Side-chain substitutions in a minibinder against a Jannaschia response regulator

The starting design is a 67-residue minibinder that lays two helices against a response regulator from an uncultured Jannaschia species. The target sequence may represent a single domain of that protein.

Target: MRPEHDIPPETRPIRVLVLDDEPMILMGLRHTFISAGFEPICARSCAKALKAIDERSPDVAILDVNLGHETCEVVAHRLRKMQVPFALHTGDLDRQGELVTRLAAAILAKPSFPETIVQVVQNLHRDRTETSSEEFGAKVR

Starting design: NNMKEKIKKIIEKIIEILKKIGLKLFKITKKAYKNKNVSEKTKKDLLKISGGLQVIKYILEDILRKL

Predicted structure:
């Protein structure tokens, strides 16, 4: 009678970790996600991102691959271990790089329209929710 | 009354101009990310400007709501 998708959401907004070393890019992404009803968690370094993962438990993430003197690799590995889905925020030419290929994650192209950014995150979150429901609700028929 | 309405119209016009600039900037940025001769700094700066435009539009929309 009431499928899960027909029930209005009563939980807190989806938490999106956004990792990028450039403050203005982070502020633009923050606005995009707030406008779409998400709770962005912005981090400018891997250290800050790892702390946020431990303290805030993000539901999904967008990771810039090149963060100046470091890459997103350590954060990506932590998120995968915790089964938190993520997309790599990358340009067309970087997509074939060893790191991007090795991480084998969803891609958010540079640049993307705000609507595309939101759609990528929504798809990542939906896929996680469907996987958890199938694993958890195996006895519901 | 008349002054508030003039200010609102000016802000609305500025937001529309920013939308047009944003579309042009998106096209330029997309071309830059496909060109290996464009430095990573230049690509990042173009994306930074796009972020800045979004922040400016947010602030203008907030002002408009308060008028």
């Amino acid at each position: 009678m009431r499928p899960e998708h027909d029930i209005p959401p009563e939980t807190r907004p989806i938490r999106v970790l956004v990792l990028d070393d450039e403050p203005m890019i982070l502020m633009g992404l923050r606005h995009t996600f707030i406008s779409a009803g998400f709770e962005p968690i912005c981090a400018r370094s891997c250290a800050k991102a790892l702390k946020a993962i431990d303290e805030r438990s993000p539901d999904v993430a967008i990771l810039d691959v090149n963060l100046g003197h470091e890459t997103c690799e350590v954060v990506a590995h932590r998120l995968r271990k915790m089964q938190v889905p993520f997309a790599l925020h990358t340009g067309d030419l970087d997509r074939q790089g060893e790191l991007v290929t090795r991480l084998a994650a969803a891609i958010l192209a540079k640049p993307s329209f705000p609507e595309t950014i939101v759609q990528v995150v929504q798809n990542l979150h939906r896929d996680r929710t469907e996987t958890s429901s199938e694993e958890f609700g195996a006895k519901v028929r | 009354n008349n002054m508030k309405e003039k200010i609102k119209k000016i802000i609305e016009k500025i937001i529309e101009i920013l939308k047009k600039i944003g579309l042009k900037l998106f096209k330029i940025t997309k071309k830059a990310y496909k060109n290996k001769n464009v430095s990573e700094k230049t690509k990042k700066d173009l994306l930074k400007i796009s972020g800045g435009l979004q922040v400016i539009k947010y602030i203008l929309e907030d002002i408009l709501r308060k008028l």

All structures and outcomes described here are computed predictions, not measurements, and real binding may differ.

From the binder's first helix, Leu23, Phe26, Thr29 and Lys30 cover a target loop running from Pro111 to Phe113, while Tyr33 rests on the target's Gly91 and Lys110. On the second helix, Lys44 forms salt bridges with target Asp20, Asp21 and Asp64, and Leu47 lies against Ile25, Lys110 and Pro111. Further along, the binder's Lys48, Gln54, Val55 and Tyr58 follow the mostly helical stretch of the target from Glu22 to Thr32. Each new design is made from, and compared with, the best one so far, called the current lead.

K34E, in the first helix, leaves predicted binding essentially unchanged. Lys34 only grazes the target's Asp92 and Leu93, and the glutamate makes no lasting contact. The position seems too peripheral for a reversal of charge to matter, and the starting design remains the current lead.

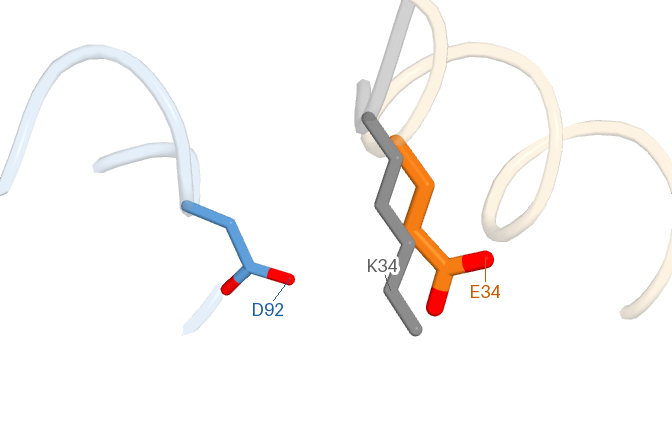
K34E beside target Asp92, with the old side chain in gray, the new one in orange and the target in blue. Throughout, dashed lines are the polar contacts of just the one model drawn; some don't hold up in repeat predictions, and the text doesn't count them.

F26Q+G51W gives a better predicted binder. Gly51, with no side chain, scarcely reaches the target's Met24 and Gly28, whereas Trp51 lies against Ile25, Gly28, Leu29, Phe113, Pro114 and Ile117. At binder position 26, glutamine keeps the contact with target Phe113 but gives up those with Pro111 and Ser112. The binder also shifts, so that its Lys30 reaches Phe113 and its Tyr58 hydrogen bonds to Thr32, while its Leu23 leaves Phe113 and its Lys44 leaves Ile25. Covering a nonpolar patch with the large indole ring is a plausible source of the gain, although neither substitution is tested alone. Both are carried forward.

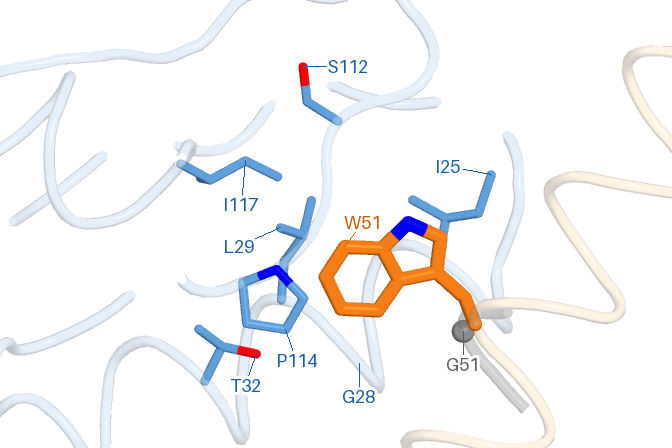
G51W among target Ile25, Gly28, Leu29, Thr32, Ser112, Pro114 and Ile117.

Q26K+L47I+Q54R scores far below the current lead and is dropped. In the lead, Gln26 touches target Phe113, Gln54 touches Pro114, and Leu47 sits among Ile25, Lys110, Pro111 and Phe113. The variant cannot be placed reliably on the target, so its contacts are unknown. It adds two positive charges and reshapes a central hydrophobic side chain, and this result alone cannot separate those effects.

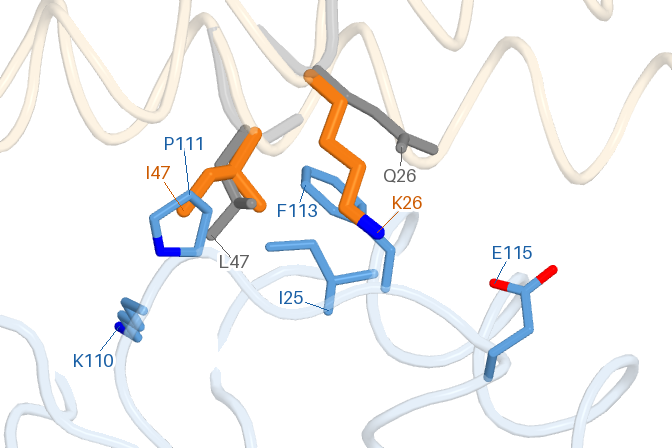
L47I and Q26K laid onto the earlier design's pose, with target Ile25, Lys110, Pro111, Phe113 and Glu115.

L47I on its own also ranks far lower, and leucine stays. Again no dependable binding position emerges, so this substitution is enough to produce a large loss, though that does not show Q26K or Q54R to be harmless. Isoleucine has the same atoms as leucine but branches at the beta carbon, next to the backbone. That shape may fit poorly where the side chain must extend between the target's Ile25 and the loop bearing Pro111.

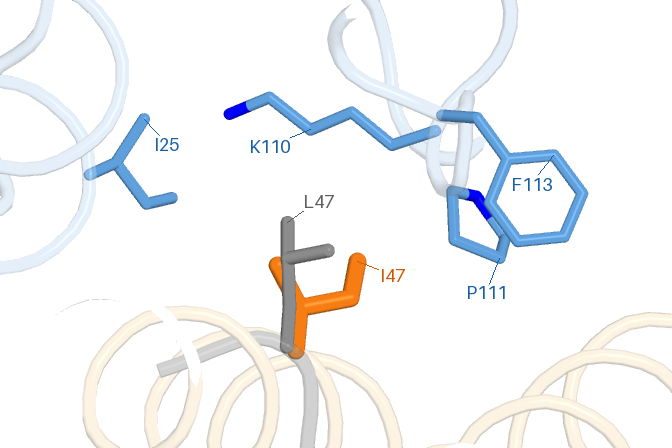
L47I with target Ile25, Lys110, Pro111 and Phe113.

With E40K, predicted binding is improved. Glu40, which lies near target Asp94 in the starting design, has no stable partner in the current lead. Lys40 forms a salt bridge with target Asp92, despite also approaching the positively charged Arg95, and the binder's Lys48 gains a contact with Ile25. A positive side chain probably suits this aspartate-bearing region better than a negative one. This design becomes the current lead.

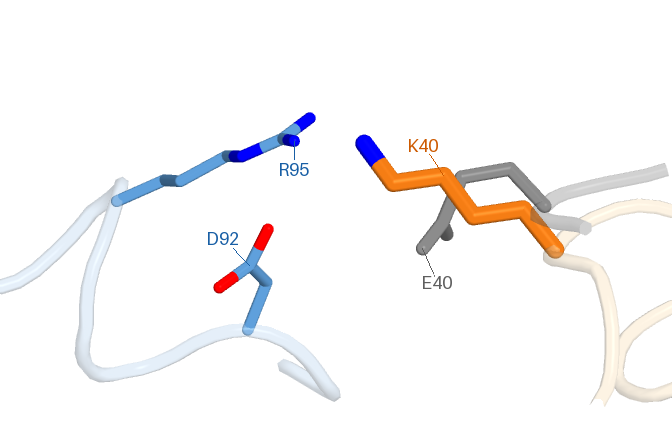
E40K with target Asp92 and Arg95.

T29N is a much poorer predicted binder and is set aside. Thr29 rests against the rings of target Pro111 and Phe113, while the asparagine variant has no well-defined placement. Asparagine is similar in size but lacks threonine's methyl group, which suggests that this spot benefits from some nonpolar surface.

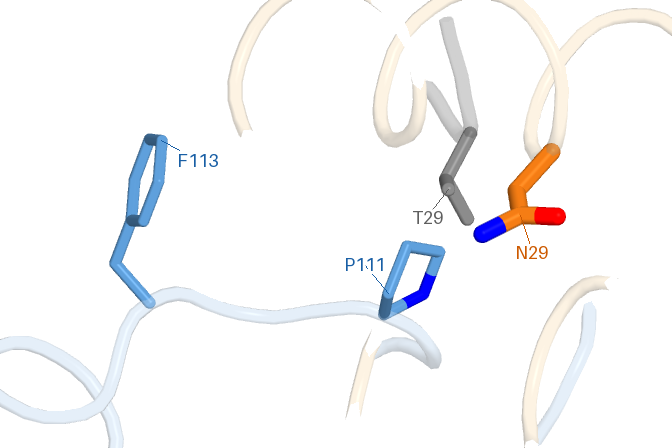
T29N with target Pro111 and Phe113.

T29Y likewise ranks far below the current lead, so Thr29 is retained. Tyrosine offers ample nonpolar surface for the target's Pro111 and Phe113, yet no credible complex is predicted. Its ring may simply be too large. Together, the two substitutions point to a snug site that suits a small, partly nonpolar side chain.

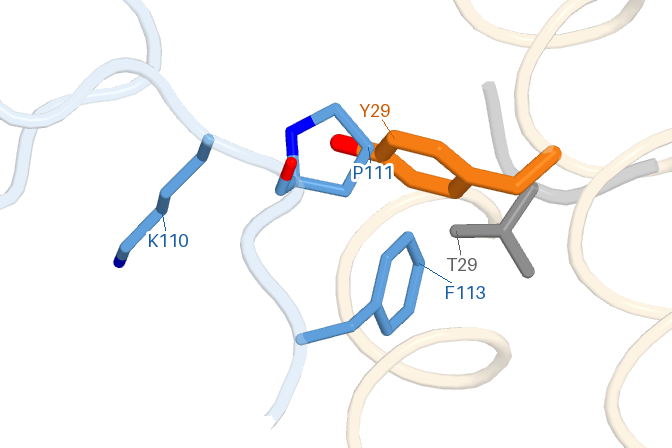
T29Y laid onto the earlier design's pose, with target Lys110, Pro111 and Phe113.

K30E sharply reduces predicted binding and is not kept. Lys30 also lies against target Pro111 and Phe113, presumably through the hydrocarbon part of its side chain. Glutamate is shorter and would bring its charge closer to those rings, although the variant's placement is too uncertain to confirm this. The same exchange that makes no difference at the peripheral position 34 is costly here.

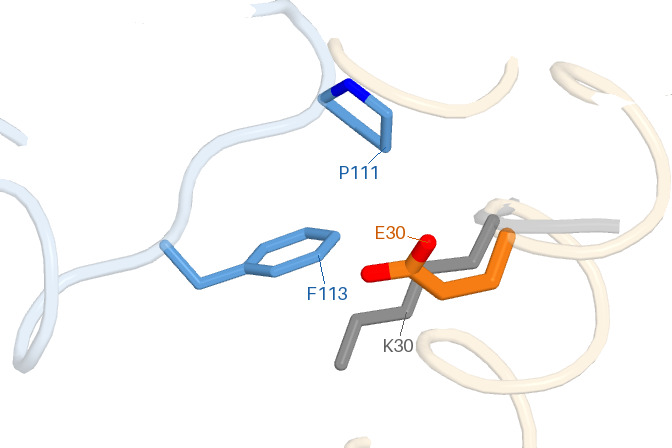
K30E laid onto the earlier design's pose, with target Pro111 and Phe113.

L47V scores far below the current lead, which again keeps its leucine. Leu47 touches the target's Ile25, Pro111 and Phe113, and with valine the binder finds no convincing position. Valine is shorter than leucine and, like isoleucine, beta-branched and less favorable in a helix. The two results suggest that this position needs reach without bulk near the backbone.

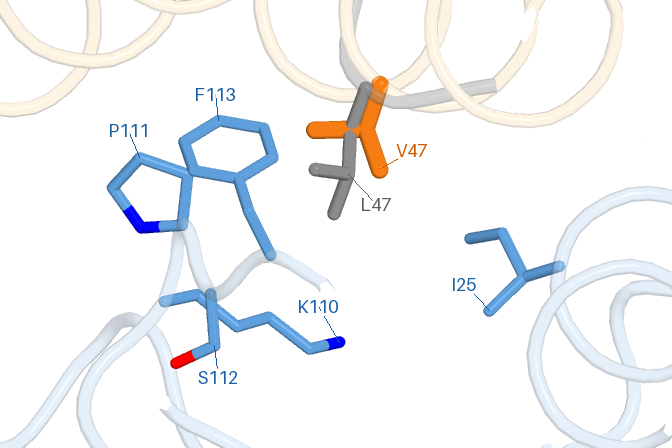
L47V laid onto the earlier design's pose, with target Ile25 and Lys110 to Phe113.

T29N+Q54Y is a far poorer predicted binder, and the pair is discarded. It alters both the Thr29 contact with target Pro111 and Phe113 and the Gln54 contact with Pro114, and gives no trustworthy structure from which to read new ones. Since T29N alone already causes a large loss, the result says little about tyrosine at position 54.

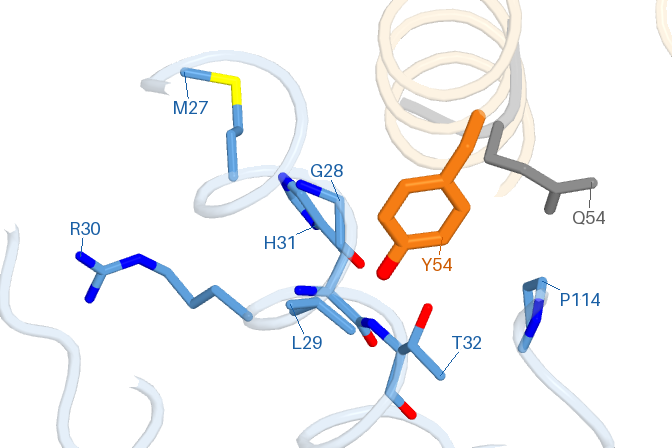
Q54Y laid onto the earlier design's pose, with target Met27 to Thr32 and Pro114.

K30Y ranks far lower as well, leaving the current lead as it is. An aromatic ring might be expected to suit the target's Pro111 and Phe113, but the binder's position becomes uncertain once it replaces Lys30. As both glutamate and tyrosine fare badly, the important feature may be lysine's slender, flexible chain, its positive charge, or both.

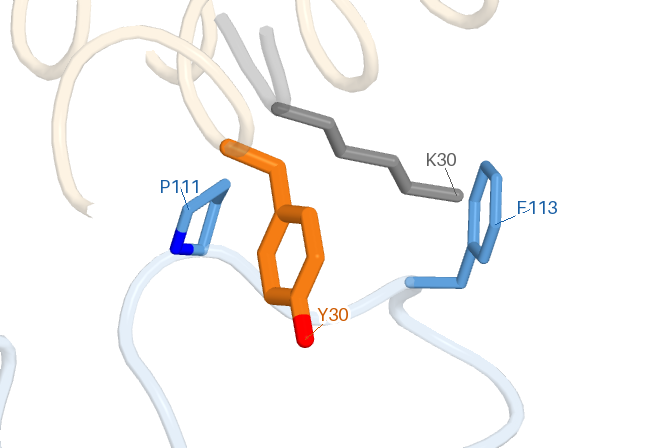
K30Y with target Pro111 and Phe113.

L47Y+Q54Y+I63F scores above the current lead. Tyr47 keeps leucine's contacts with target Ile25, Pro111 and Phe113, adds His89 and Lys110, and hydrogen bonds to His89 and the backbone of Ser112. Like leucine, tyrosine is unbranched at the beta carbon, which fits the idea that this position needs reach. Tyr54 keeps the contact with target Pro114, extends to Gly28 and Thr32, and hydrogen bonds to Thr32. Position 63 makes no persistent contact as either isoleucine or phenylalanine.

Elsewhere in the binder, Val55 gains a contact with target His31, Trp51 loses a hydrogen bond to the Ser112 backbone, and Tyr58 loses both its hydrogen bond and its packing with Thr32. The new tyrosines thus appear to take over two polar partners while covering more surface, though no single substitution can be given the credit. All three pass into the current lead.

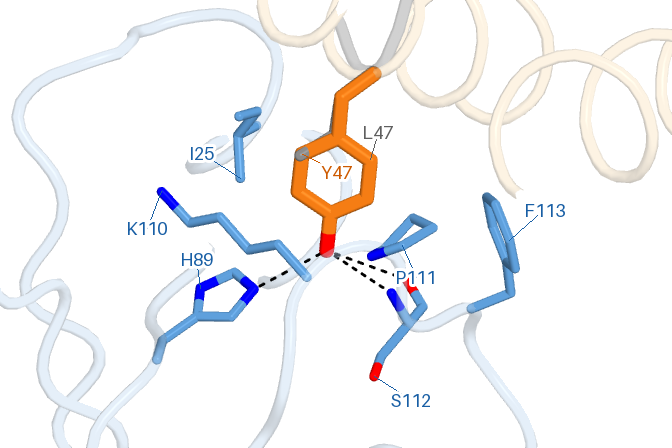
L47Y with target Ile25, His89 and Lys110 to Phe113.

K44R ranks about level with the current lead and is not adopted. Although Lys44 pairs with three target aspartates in the starting design, by this stage it only brushes Glu22, and arginine finds no consistent partner. Exchanging one positive side chain for another seems to matter little once the position is so loosely engaged.

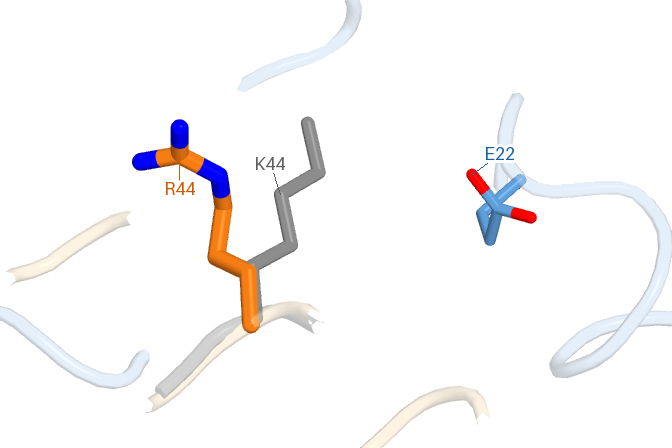
K44R with target Glu22.

With G52E+Y58N, predicted binding is reduced, and neither substitution is kept. Glu52 lies against target Met24, which glycine hardly reaches, and Asn58 preserves tyrosine's contact with His31 while adding a hydrogen bond to it. The binder's Val55 trades His31 for Met24. These contacts do not readily explain the loss. A charge beside methionine or the removal of an aromatic ring could each cost more than the new hydrogen bond returns.

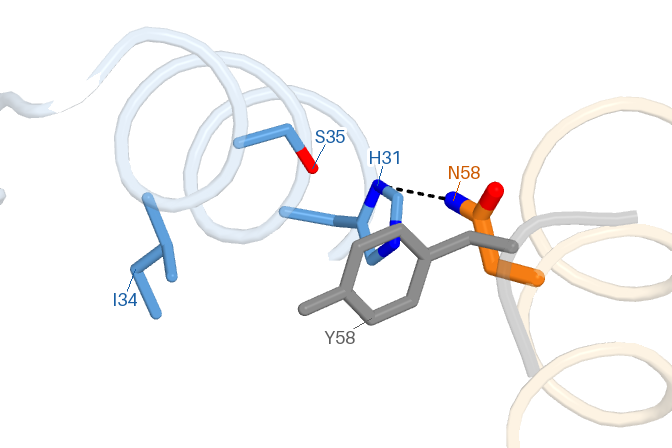
Y58N with target His31, Ile34 and Ser35.

Q26F+K40E+W51D is a much poorer predicted binder and is rejected. Two substitutions restore starting residues, changing the side chain against target Phe113 and removing the lysine that pairs with Asp92. The third puts a small charged group where tryptophan covers the nonpolar patch around the target's Ile25, Leu29 and Ile117. That seems the likeliest source of harm, but the variant has no reliable placement and the three effects cannot be separated.

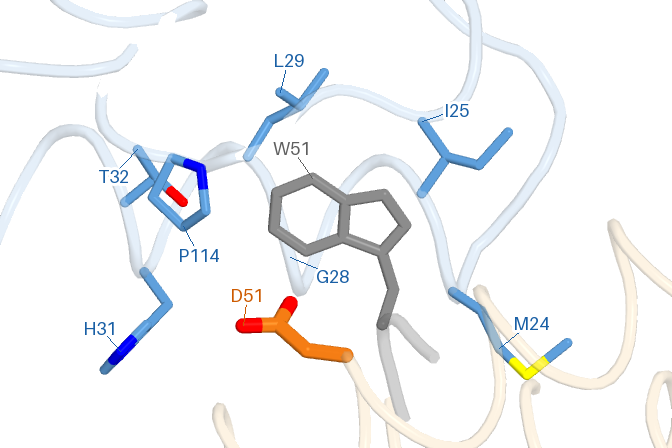
W51D with target Met24, Ile25, Gly28, Leu29, His31, Thr32 and Pro114.

S50Y ranks higher than the current lead and is kept. Ser50 makes only glancing contact with target Phe113, whereas Tyr50 lies against both Phe113 and Pro114. Aromatic rings pair well with phenylalanine and proline, so the gain probably comes from covering surface that serine is too short to reach.

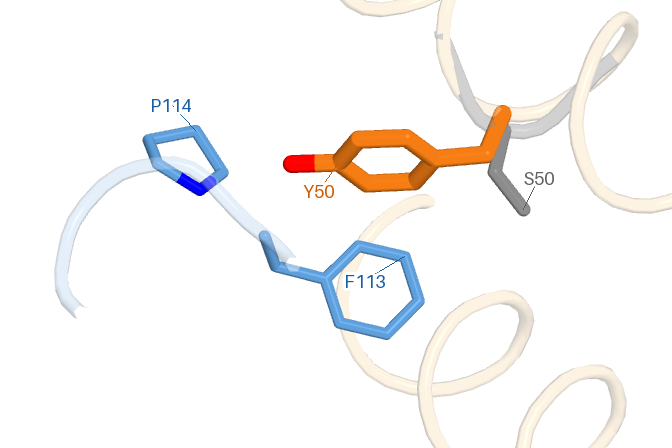
S50Y with target Phe113 and Pro114.

This design, F26Q+E40K+L47Y+S50Y+G51W+Q54Y+I63F, is the best overall. It is a far better predicted binder than the starting design, and its interface is modelled with confidence.

Final design: NNMKEKIKKIIEKIIEILKKIGLKLQKITKKAYKNKNVSKKTKKDLYKIYWGLYVIKYILEDFLRKL

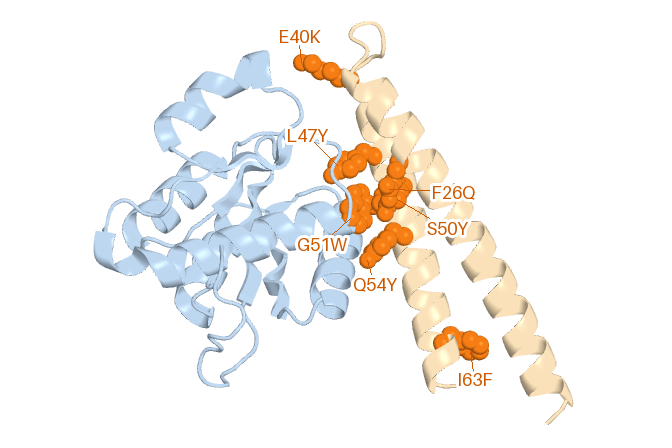
The whole final complex, with the target in pale blue, the binder in pale orange and side chains that differ from the start as orange spheres.

Against this target, the predictions favor a cluster of aromatic side chains on the binder's second helix, spanning the target's Ile25 to Thr32 and Lys110 to Ile117. Trp51 covers the nonpolar patch between these segments, Tyr50 lies on Phe113 and Pro114, and Tyr47 and Tyr54 combine packing with hydrogen bonds. On the first helix, the small Thr29 and the long, flexible Lys30 are preferred beside target Phe113. Around this center, the binder's Gln26, Tyr33, Val55 and Tyr58 add packing, and its Lys48 pairs with target Glu22. Lysine is favored over glutamate at position 40, although its salt bridge to Asp92 is not evident in the final model.

The predictions disfavor beta-branched residues at binder position 47, asparagine or tyrosine at 29, and glutamate or tyrosine at 30. Aspartate at 51 and the pairing of Glu52 with Asn58 also appear best avoided, though that evidence comes only from combined substitutions.